Designing a helical minibinder against a DUF3887 domain-containing protein

The chemical problem at this site was that greasy and polar groups sat side by side. The target, a DUF3887 domain-containing protein, presented strands and loops in which aromatic rings and methionines were mixed with hydroxyls and charges, and a 72-residue, three-helix binder had to accommodate them together. All structures and binding effects described here were computed, and none was measured.

Target sequence: MKLRLCFLLLLGLSLNSCLFEDNSKQEFPKFDFNSVEKIEIKKMFDYQFKRIIDERKKLNNFTSFFTDSTNYFKNEKYKYGGKRALYHLEFYNKKDTLQLTIYPKINNTKTEIGFFGKTISNYKENGMGQKFHRFFISKKILDLIENEN

Starting binder: SIREAVERALRLAFEMRNDPAYTPAQRSRAAYLYFVFAEIDANGEIDEEDLRLFERAKRQLSRIQRAVRERQ

Predicted starting complex, target first:
């Protein structure tokens, strides 16, 4: 009697807390944006476009987008848009490289970001098991990429 | 199947980006191609355009791999 009740309670808690609504809860990789020394910007499917940002003021302007938590909409339920990435970004500091993809805007305020849960230096055997994550961010990143001189 | 081929390409690109036998530029290219394959793999259906993009990316990855094999 008491064992069956415990089992039902555990099942109830599991159904309530373990159902897969995980697309908006995925953690962005830990990365030190303040120590970034170089950013490479490429078009995802066009190898002709490559821009390098390595000047401190431009780096700080660009990286400030990523350190501002108001630019992230992690808690919104994500549905993939079916659109392909526009840009591939690589952020280099002395110890690590962070890779991101940026997508076409989905409306006047939002776009998508794609990433794996680990940076290059934190890759080991578990890197192949990483899920590719996408969630909503401010479309201002597109303005930074496209309007930067 | 095509999805199995994409999965094999993902694995190869991932291995190459972490292999010191490749130059930093070659590893950076493998890392980029890994994201290309990941983008193709994330779609529910792989359409004809995805196939074209996959084949282009696979040729680039193979070219890098061949260059290192011939040096050895």
């Amino acid at each position: 009697m008491k064992l069956r009740l415990c089992f039902l309670l555990l099942l109830g808690l599991s159904l309530n807390s373990c159902l897969f609504e995980d697309n908006s809860k995925q953690e962005f990789p830990k990365f030190d944006f303040n120590s970034v020394e170089k950013i490479e910007i490429k078009k995802m499917f066009d190898y002709q476009f490559k821009r390098i940002i390595d000047e401190r003021k431009k780096l700080n302007n660009f990286t400030s987008f990523f350190t501002d938590s108001t630019n992230y909409f992690k808690n919104e339920k994500y549905k993939y848009g079916g659109k392909r990435a526009l840009y591939h970004l690589e952020f280099y500091n002395k110890k690590d490289t962070l890779q991101l993809t940026i997508y076409p805007k989905i409306n006047n305020t939002k776009t998508e970001i794609g990433f794996f849960g680990k940076t290059i230096s934190n890759y080991k055997e578990n890197g192949m098991g990483q899920k590719f994550h996408r969630f909503f961010i401010s479309k201002k990143i597109l303005d930074l990429i496209e309007n930067e001189n | 199947s095509i999805r199995e081929a994409v999965e094999r390409a993902l694995r190869l690109a991932f291995e190459m980006r972490n292999d010191p036998a490749y130059t930093p530029a070659q590893r950076s290219r493998a890392a980029y191609l890994y994201f290309v394959f990941a983008e193709i793999d994330a779609n529910g259906e792989i359409d004809e355009e995805d196939l074209r993009l996959f084949e282009r990316a696979k040729r680039q990855l193979s070219r890098i791999q061949r260059a290192v094999r011939e040096r050895q």

In the starting model, the binder's second helix made most of the contacts, lying across the target's strands and adjoining loops, while the third helix met the target's Phe45, Tyr47 and Arg84. Each variant was compared with the parent sequence, meaning the best design up to that point.

With F35R and L53H, predicted binding went up sharply. On the second helix, Phe35 had rested against the target's His88, Gln99, Thr101, Phe116 and Phe132. Arg35 kept both phenylalanine contacts, added Met44 and hydrogen-bonded to Thr101 and Tyr103. On the third helix, His53 retained leucine's contact with the target's Phe45 and added hydrogen bonds to Tyr47. Both residues plausibly suited a mixed surface by combining packing with polar bonds, though their contributions could not be separated. This variant became the parent sequence.

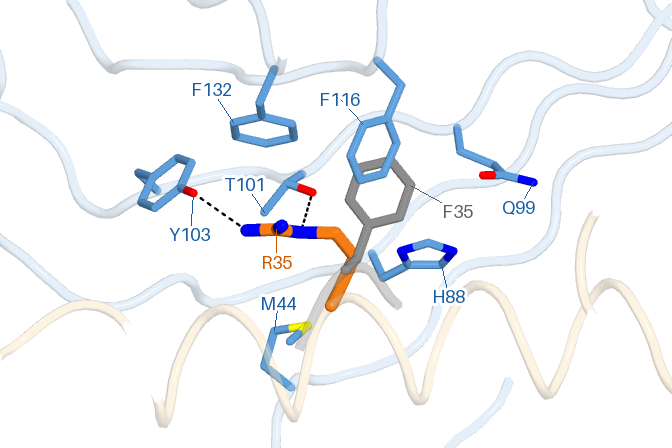
F35R, with the old side chain in gray, the new one in orange and target residues in blue, including Thr101, Tyr103, Phe116 and Phe132. Only one of the repeated predictions is pictured each time, with dashes for its possible hydrogen bonds; the discussion ignores those that don't recur across predictions.

Relative to the parent sequence, I40D with Q60W was predicted to bind far worse. Ile40 had leaned on the target's Phe45, and Gln60 on its Tyr47. The variant had no reliable docked arrangement, so its contacts were unknown. A carboxylate beside a phenyl ring or an oversized tryptophan could each have been responsible.

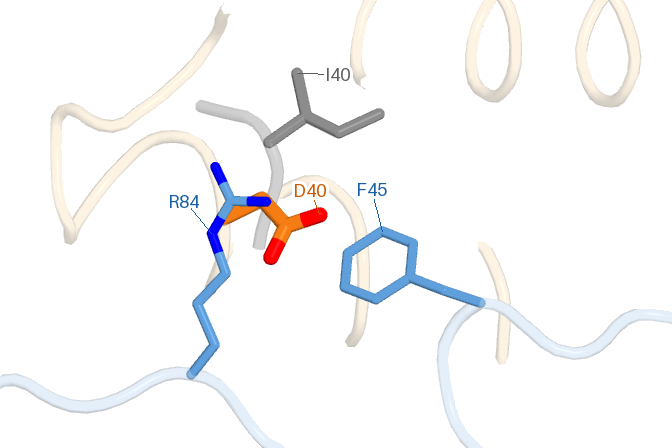
I40D laid onto the earlier design's pose, beside the target's Phe45 and Arg84.

When R29N and A57I were introduced, modelled binding declined steeply. Arg29 had hydrogen-bonded to the backbone of the target's Tyr47, despite lying near the like-charged Lys42, and Ala57 had sat against Tyr47. Again no dependable complex emerged. Asparagine may have been too short, or isoleucine too bulky for alanine's space.

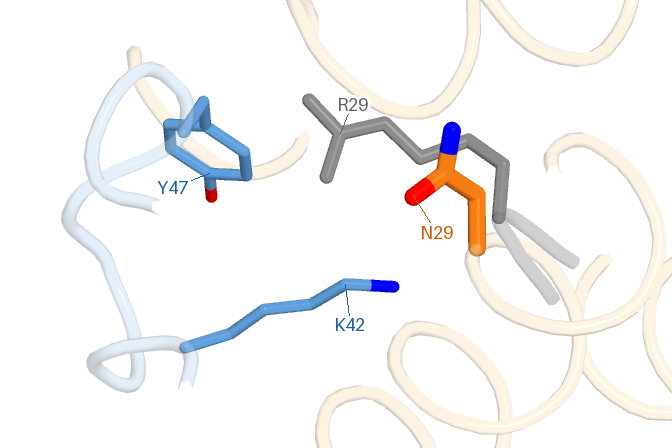
R29N superimposed on the earlier design's pose, with the target's Lys42 and Tyr47.

S28W and A31S, both on the second helix, strongly disfavored binding in the prediction. Ser28 had hydrogen-bonded to the target's Lys42 and Glu90. Trp28 gave up Lys42, bonded to Glu90 and Tyr92, and touched Thr97 and Gln99. Ser31 bonded to the target's Gln99, which alanine had only grazed. However, the binder's Arg35, Glu39 and His53 each lost an interaction, suggesting that added bulk here disturbed the fit farther along.

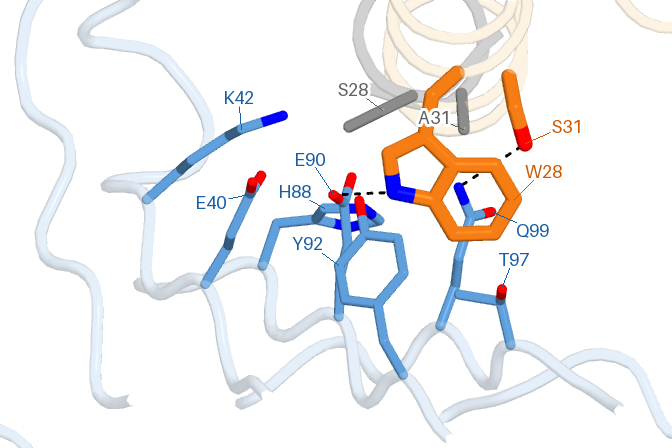
S28W and A31S near the target's Lys42, Glu90, Tyr92 and Gln99.

With E15K and R35E, expected binding went down a long way. Position 15, on the first helix, went from brushing the target's Tyr123 to having no stable contact. Glu35 still bonded to the target's Thr101 and touched Phe116, now along with His88, but lost Met44, Phe132 and the Tyr103 bond. I would suspect mainly R35E, since glutamate is shorter than arginine and less suited to aromatic faces.

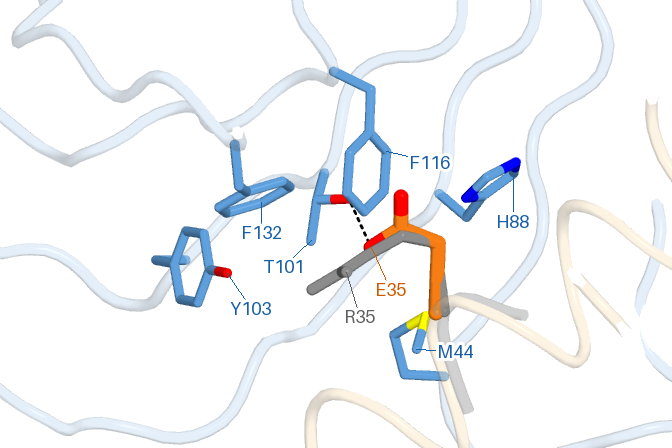
R35E among the target's Met44, His88, Thr101, Tyr103, Phe116 and Phe132.

The variant carrying Y34F and R56E was predicted to bind better than the parent sequence. Phe34 kept tyrosine's contact with the target's Phe116 and added Met128, so dropping the hydroxyl may have suited these nonpolar neighbors. Glu56 lay against the target's Tyr47 as arginine had, and the contacts did not explain any effect of that charge reversal. The binder's Glu39 also picked up the target's Met44. Both changes were carried forward.

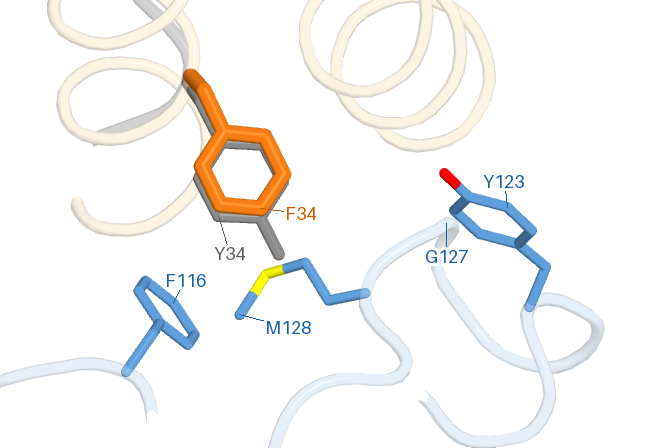
Y34F beside the target's Phe116, Tyr123, Gly127 and Met128.

When E7Q and R17M were introduced on the first helix, computed binding held about steady. Gln7 lost a marginal contact with the target's Glu125, while Met17 exchanged arginine's hydrogen bond to Gln130 for a faint touch on Gln99. Apparently these peripheral interactions contributed little. The parent sequence was retained.

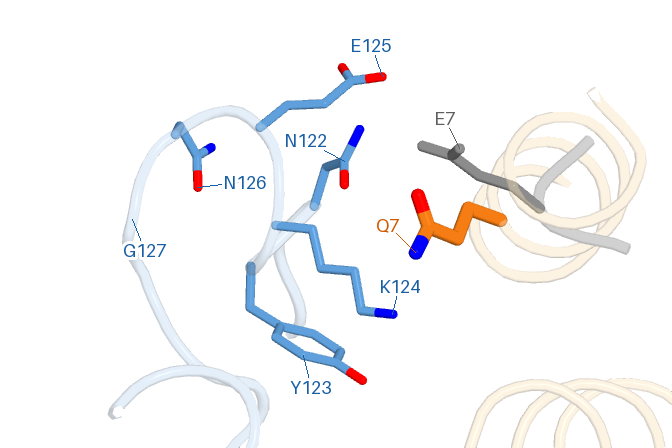
E7Q by the target's stretch from Asn122 to Gly127.

R35N together with D50Y heavily disfavored predicted binding. Asn35 engaged only the target's His88, abandoning all of arginine's partners. On the third helix, Asp50 had formed a salt bridge with the target's Arg84; Tyr50 instead hydrogen-bonded to it and packed against it and Phe45. The binder's Asp47 took up a salt bridge to Arg84, but this evidently did not make up for the losses.

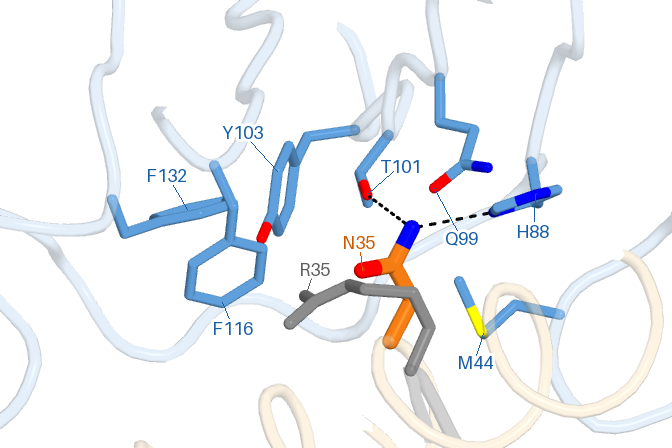
R35N with the target's His88, Thr101, Tyr103, Phe116 and Phe132.

With A31T and R35W, modelled binding dropped substantially. Thr31 settled against the target's Gln99. Trp35 packed broadly, touching the target's His88, Gln99, Thr101, Phe115, Phe116 and Phe132, but made neither of arginine's hydrogen bonds. It resembled the original phenylalanine, which suggested that aromatic packing alone did not satisfy this spot, although threonine's branching may also have hurt.

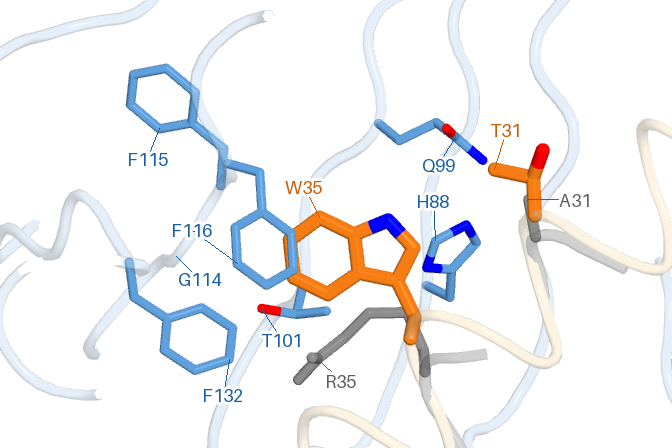
R35W and A31T facing the target's His88, Gln99, Thr101, Phe116 and Phe132.

Against the parent sequence, R17N with H53W was expected to bind worse. Asn17 lost the bond to the target's Gln130, a loss that had been tolerated with methionine. Trp53 preserved histidine's Phe45 contact and backbone bond to Tyr47, but the binder's Tyr32, Leu33 and Glu39 lost interactions with the same target loop. The larger ring may have nudged that loop away.

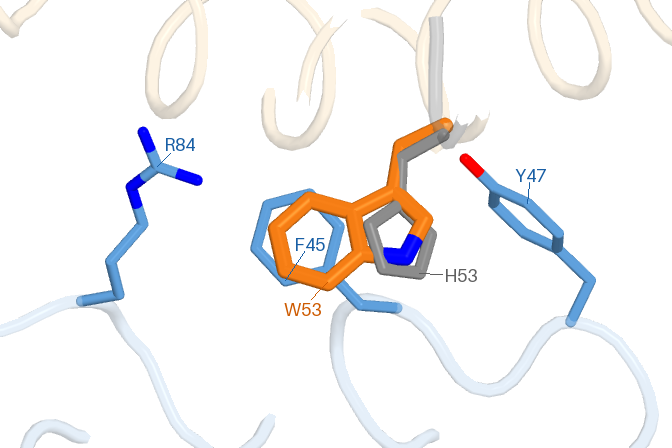
H53W next to the target's Phe45, Tyr47 and Arg84.

When R17K and V36I were introduced, predicted binding improved. Lys17 gave up the Gln130 bond and had no consistent target partner. Val36, on the second helix, had touched the target's Phe45 and Tyr47, and isoleucine reached Met44 as well. An extra carbon filling out this hydrophobic contact was the likelier explanation, though it was not tested alone. This became the parent sequence.

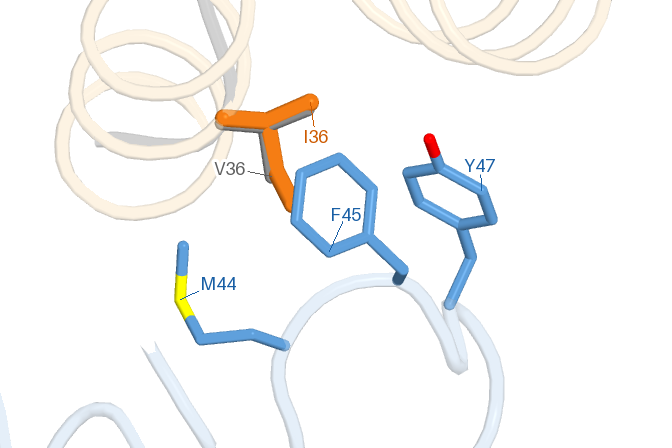
V36I against the target's Met44, Phe45 and Tyr47.

A38F combined with H53N markedly disfavored binding in the model. Phe38 reached the target's Phe116 and Phe132, where alanine had made no lasting contact, but Asn53 lost all of histidine's packing and hydrogen bonding with Phe45 and Tyr47. The binder shifted, and its Arg29, Tyr32 and Ile40 lost contacts too. Either the new ring wedged it aside or asparagine failed to hold the loop.

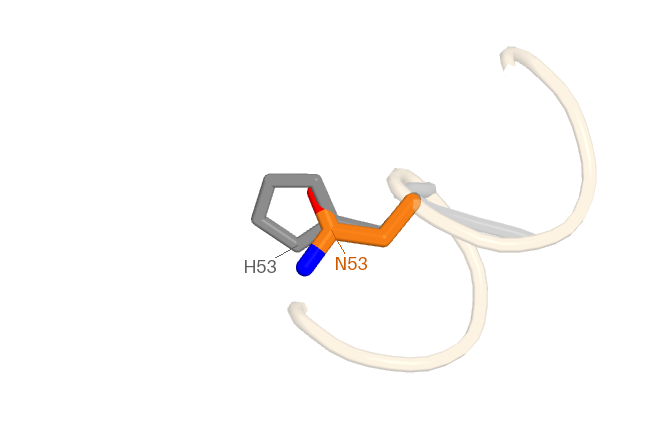
H53N with the old binder laid onto the new pose, where no target residue was close enough to draw.

With R29F and I40L, computed binding fell sharply. The model could not place this variant with confidence. Phenylalanine's side chain could not replace Arg29's hydrogen bond to the target's Tyr47 backbone, and leucine would present a different shape to Phe45, but which mattered remained unclear.

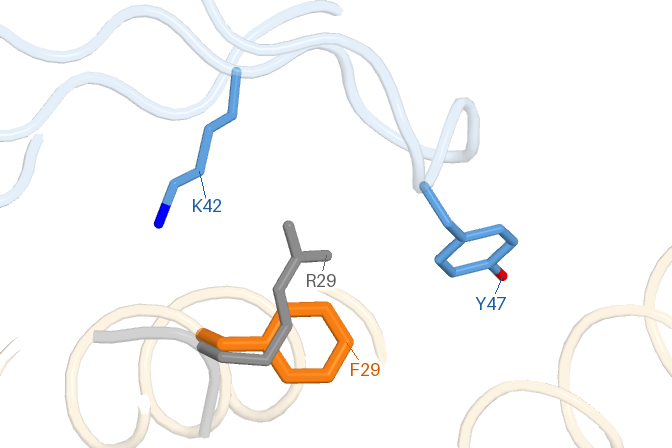
R29F overlaid on the earlier design's pose, near the target's Lys42 and Tyr47.

Compared with the parent sequence, L10Q with R29Q was predicted to bind about the same. Gln10, on the first helix, made fuller contact with the target's Met128. Gln29 traded the Tyr47 backbone bond for one to the target's Lys42, which the binder's Ser28 released. Arginine was therefore not essential at 29, and another long polar side chain seemed adequate. Neither change was kept.

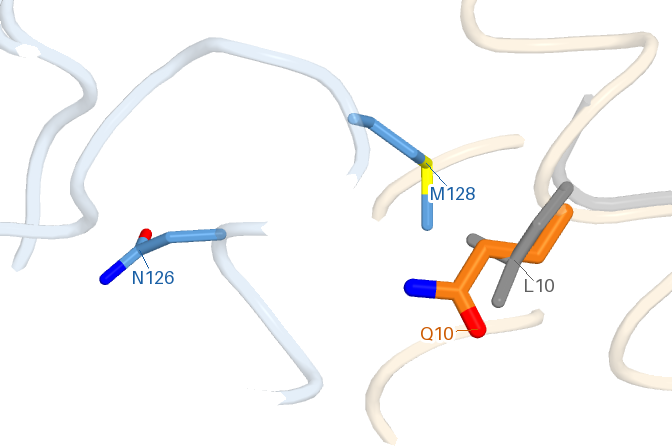
L10Q alongside the target's Asn126 and Met128.

When Y32N and D50N were introduced, expected binding declined drastically. Tyr32 had packed against the target's Lys42, Lys43, Met44, Tyr47 and His88 while hydrogen-bonding to the backbone of Lys43 and Phe45. Asparagine could hardly cover that area, and neutralizing Asp50 ruled out its salt bridge with Arg84. No trustworthy complex was obtained to apportion the damage.

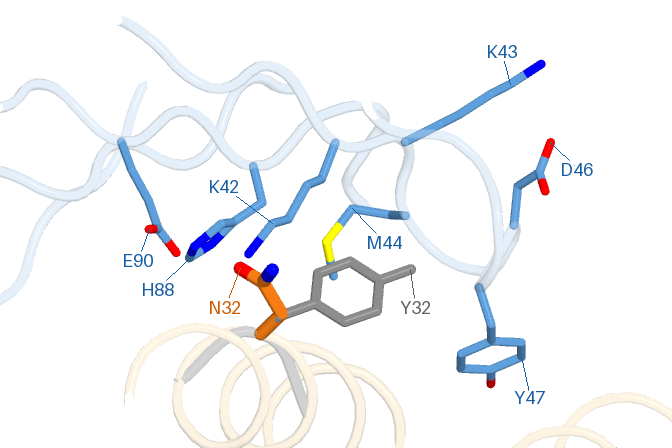
Y32N placed on the earlier design's pose, among the target's Lys42, Lys43, Met44, Tyr47 and His88.

A38K paired with E39L strongly disfavored modelled binding. Lys38 gained contact with the target's Phe116. Leu39 still touched the target's Met44 and Ala85, but lost glutamate's Phe45 contact and its hydrogen bonds to Tyr103 and the Ala85 backbone. Leaving those polar groups without this partner was a plausible cost, as was crowding at 38.

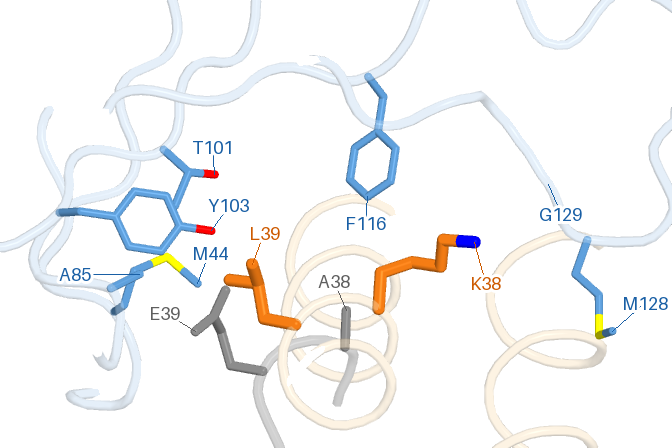
E39L and A38K near the target's Met44, Ala85, Tyr103 and Phe116.

The best design overall carried R17K, Y34F, F35R, V36I, L53H and R56E. It had a confidently modelled interface and was predicted to bind far better than the starting binder.

Final binder: SIREAVERALRLAFEMKNDPAYTPAQRSRAAYLFRIFAEIDANGEIDEEDLRHFEEAKRQLSRIQRAVRERQ

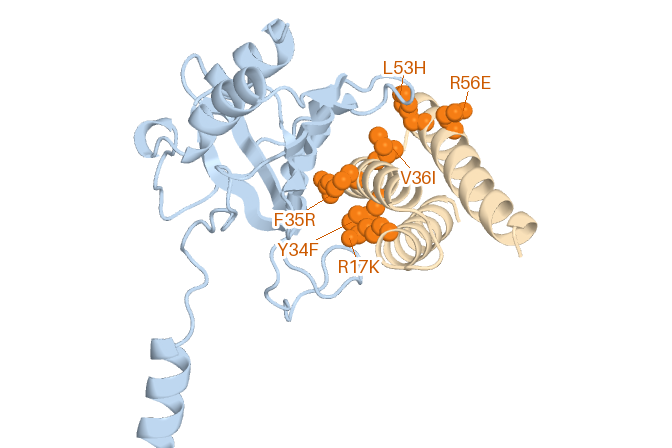
The final complex, with the target in pale blue, the binder in pale orange and side chains that differ from the start as orange spheres.

Bearing in mind that changes always came in pairs, the predictions favored side chains that could both pack and hydrogen-bond. On the binder, that meant Arg35 reaching the target's Thr101 and Tyr103 between aromatic neighbors, Tyr32 and His53 holding the Met44 to Tyr47 loop, and Glu39 bonding to Tyr103 and the Ala85 backbone. They also favored nonpolar Ile36 and Ile40 against the target's Phe45, Phe34 against Phe116 and Met128, and an acidic Asp50 opposite Arg84. Binder position 29 accepted arginine or glutamine, and the tested first-helix positions seemed less important.

The predictions argued against enlarging the binder's small residues at 28, 31, 38 and 57, putting a shorter or purely aromatic residue at 35, and replacing His53 with something much larger or smaller. Extra contact was no gain in the models when it came at the expense of the hydrogen bonds and close fit along the second helix.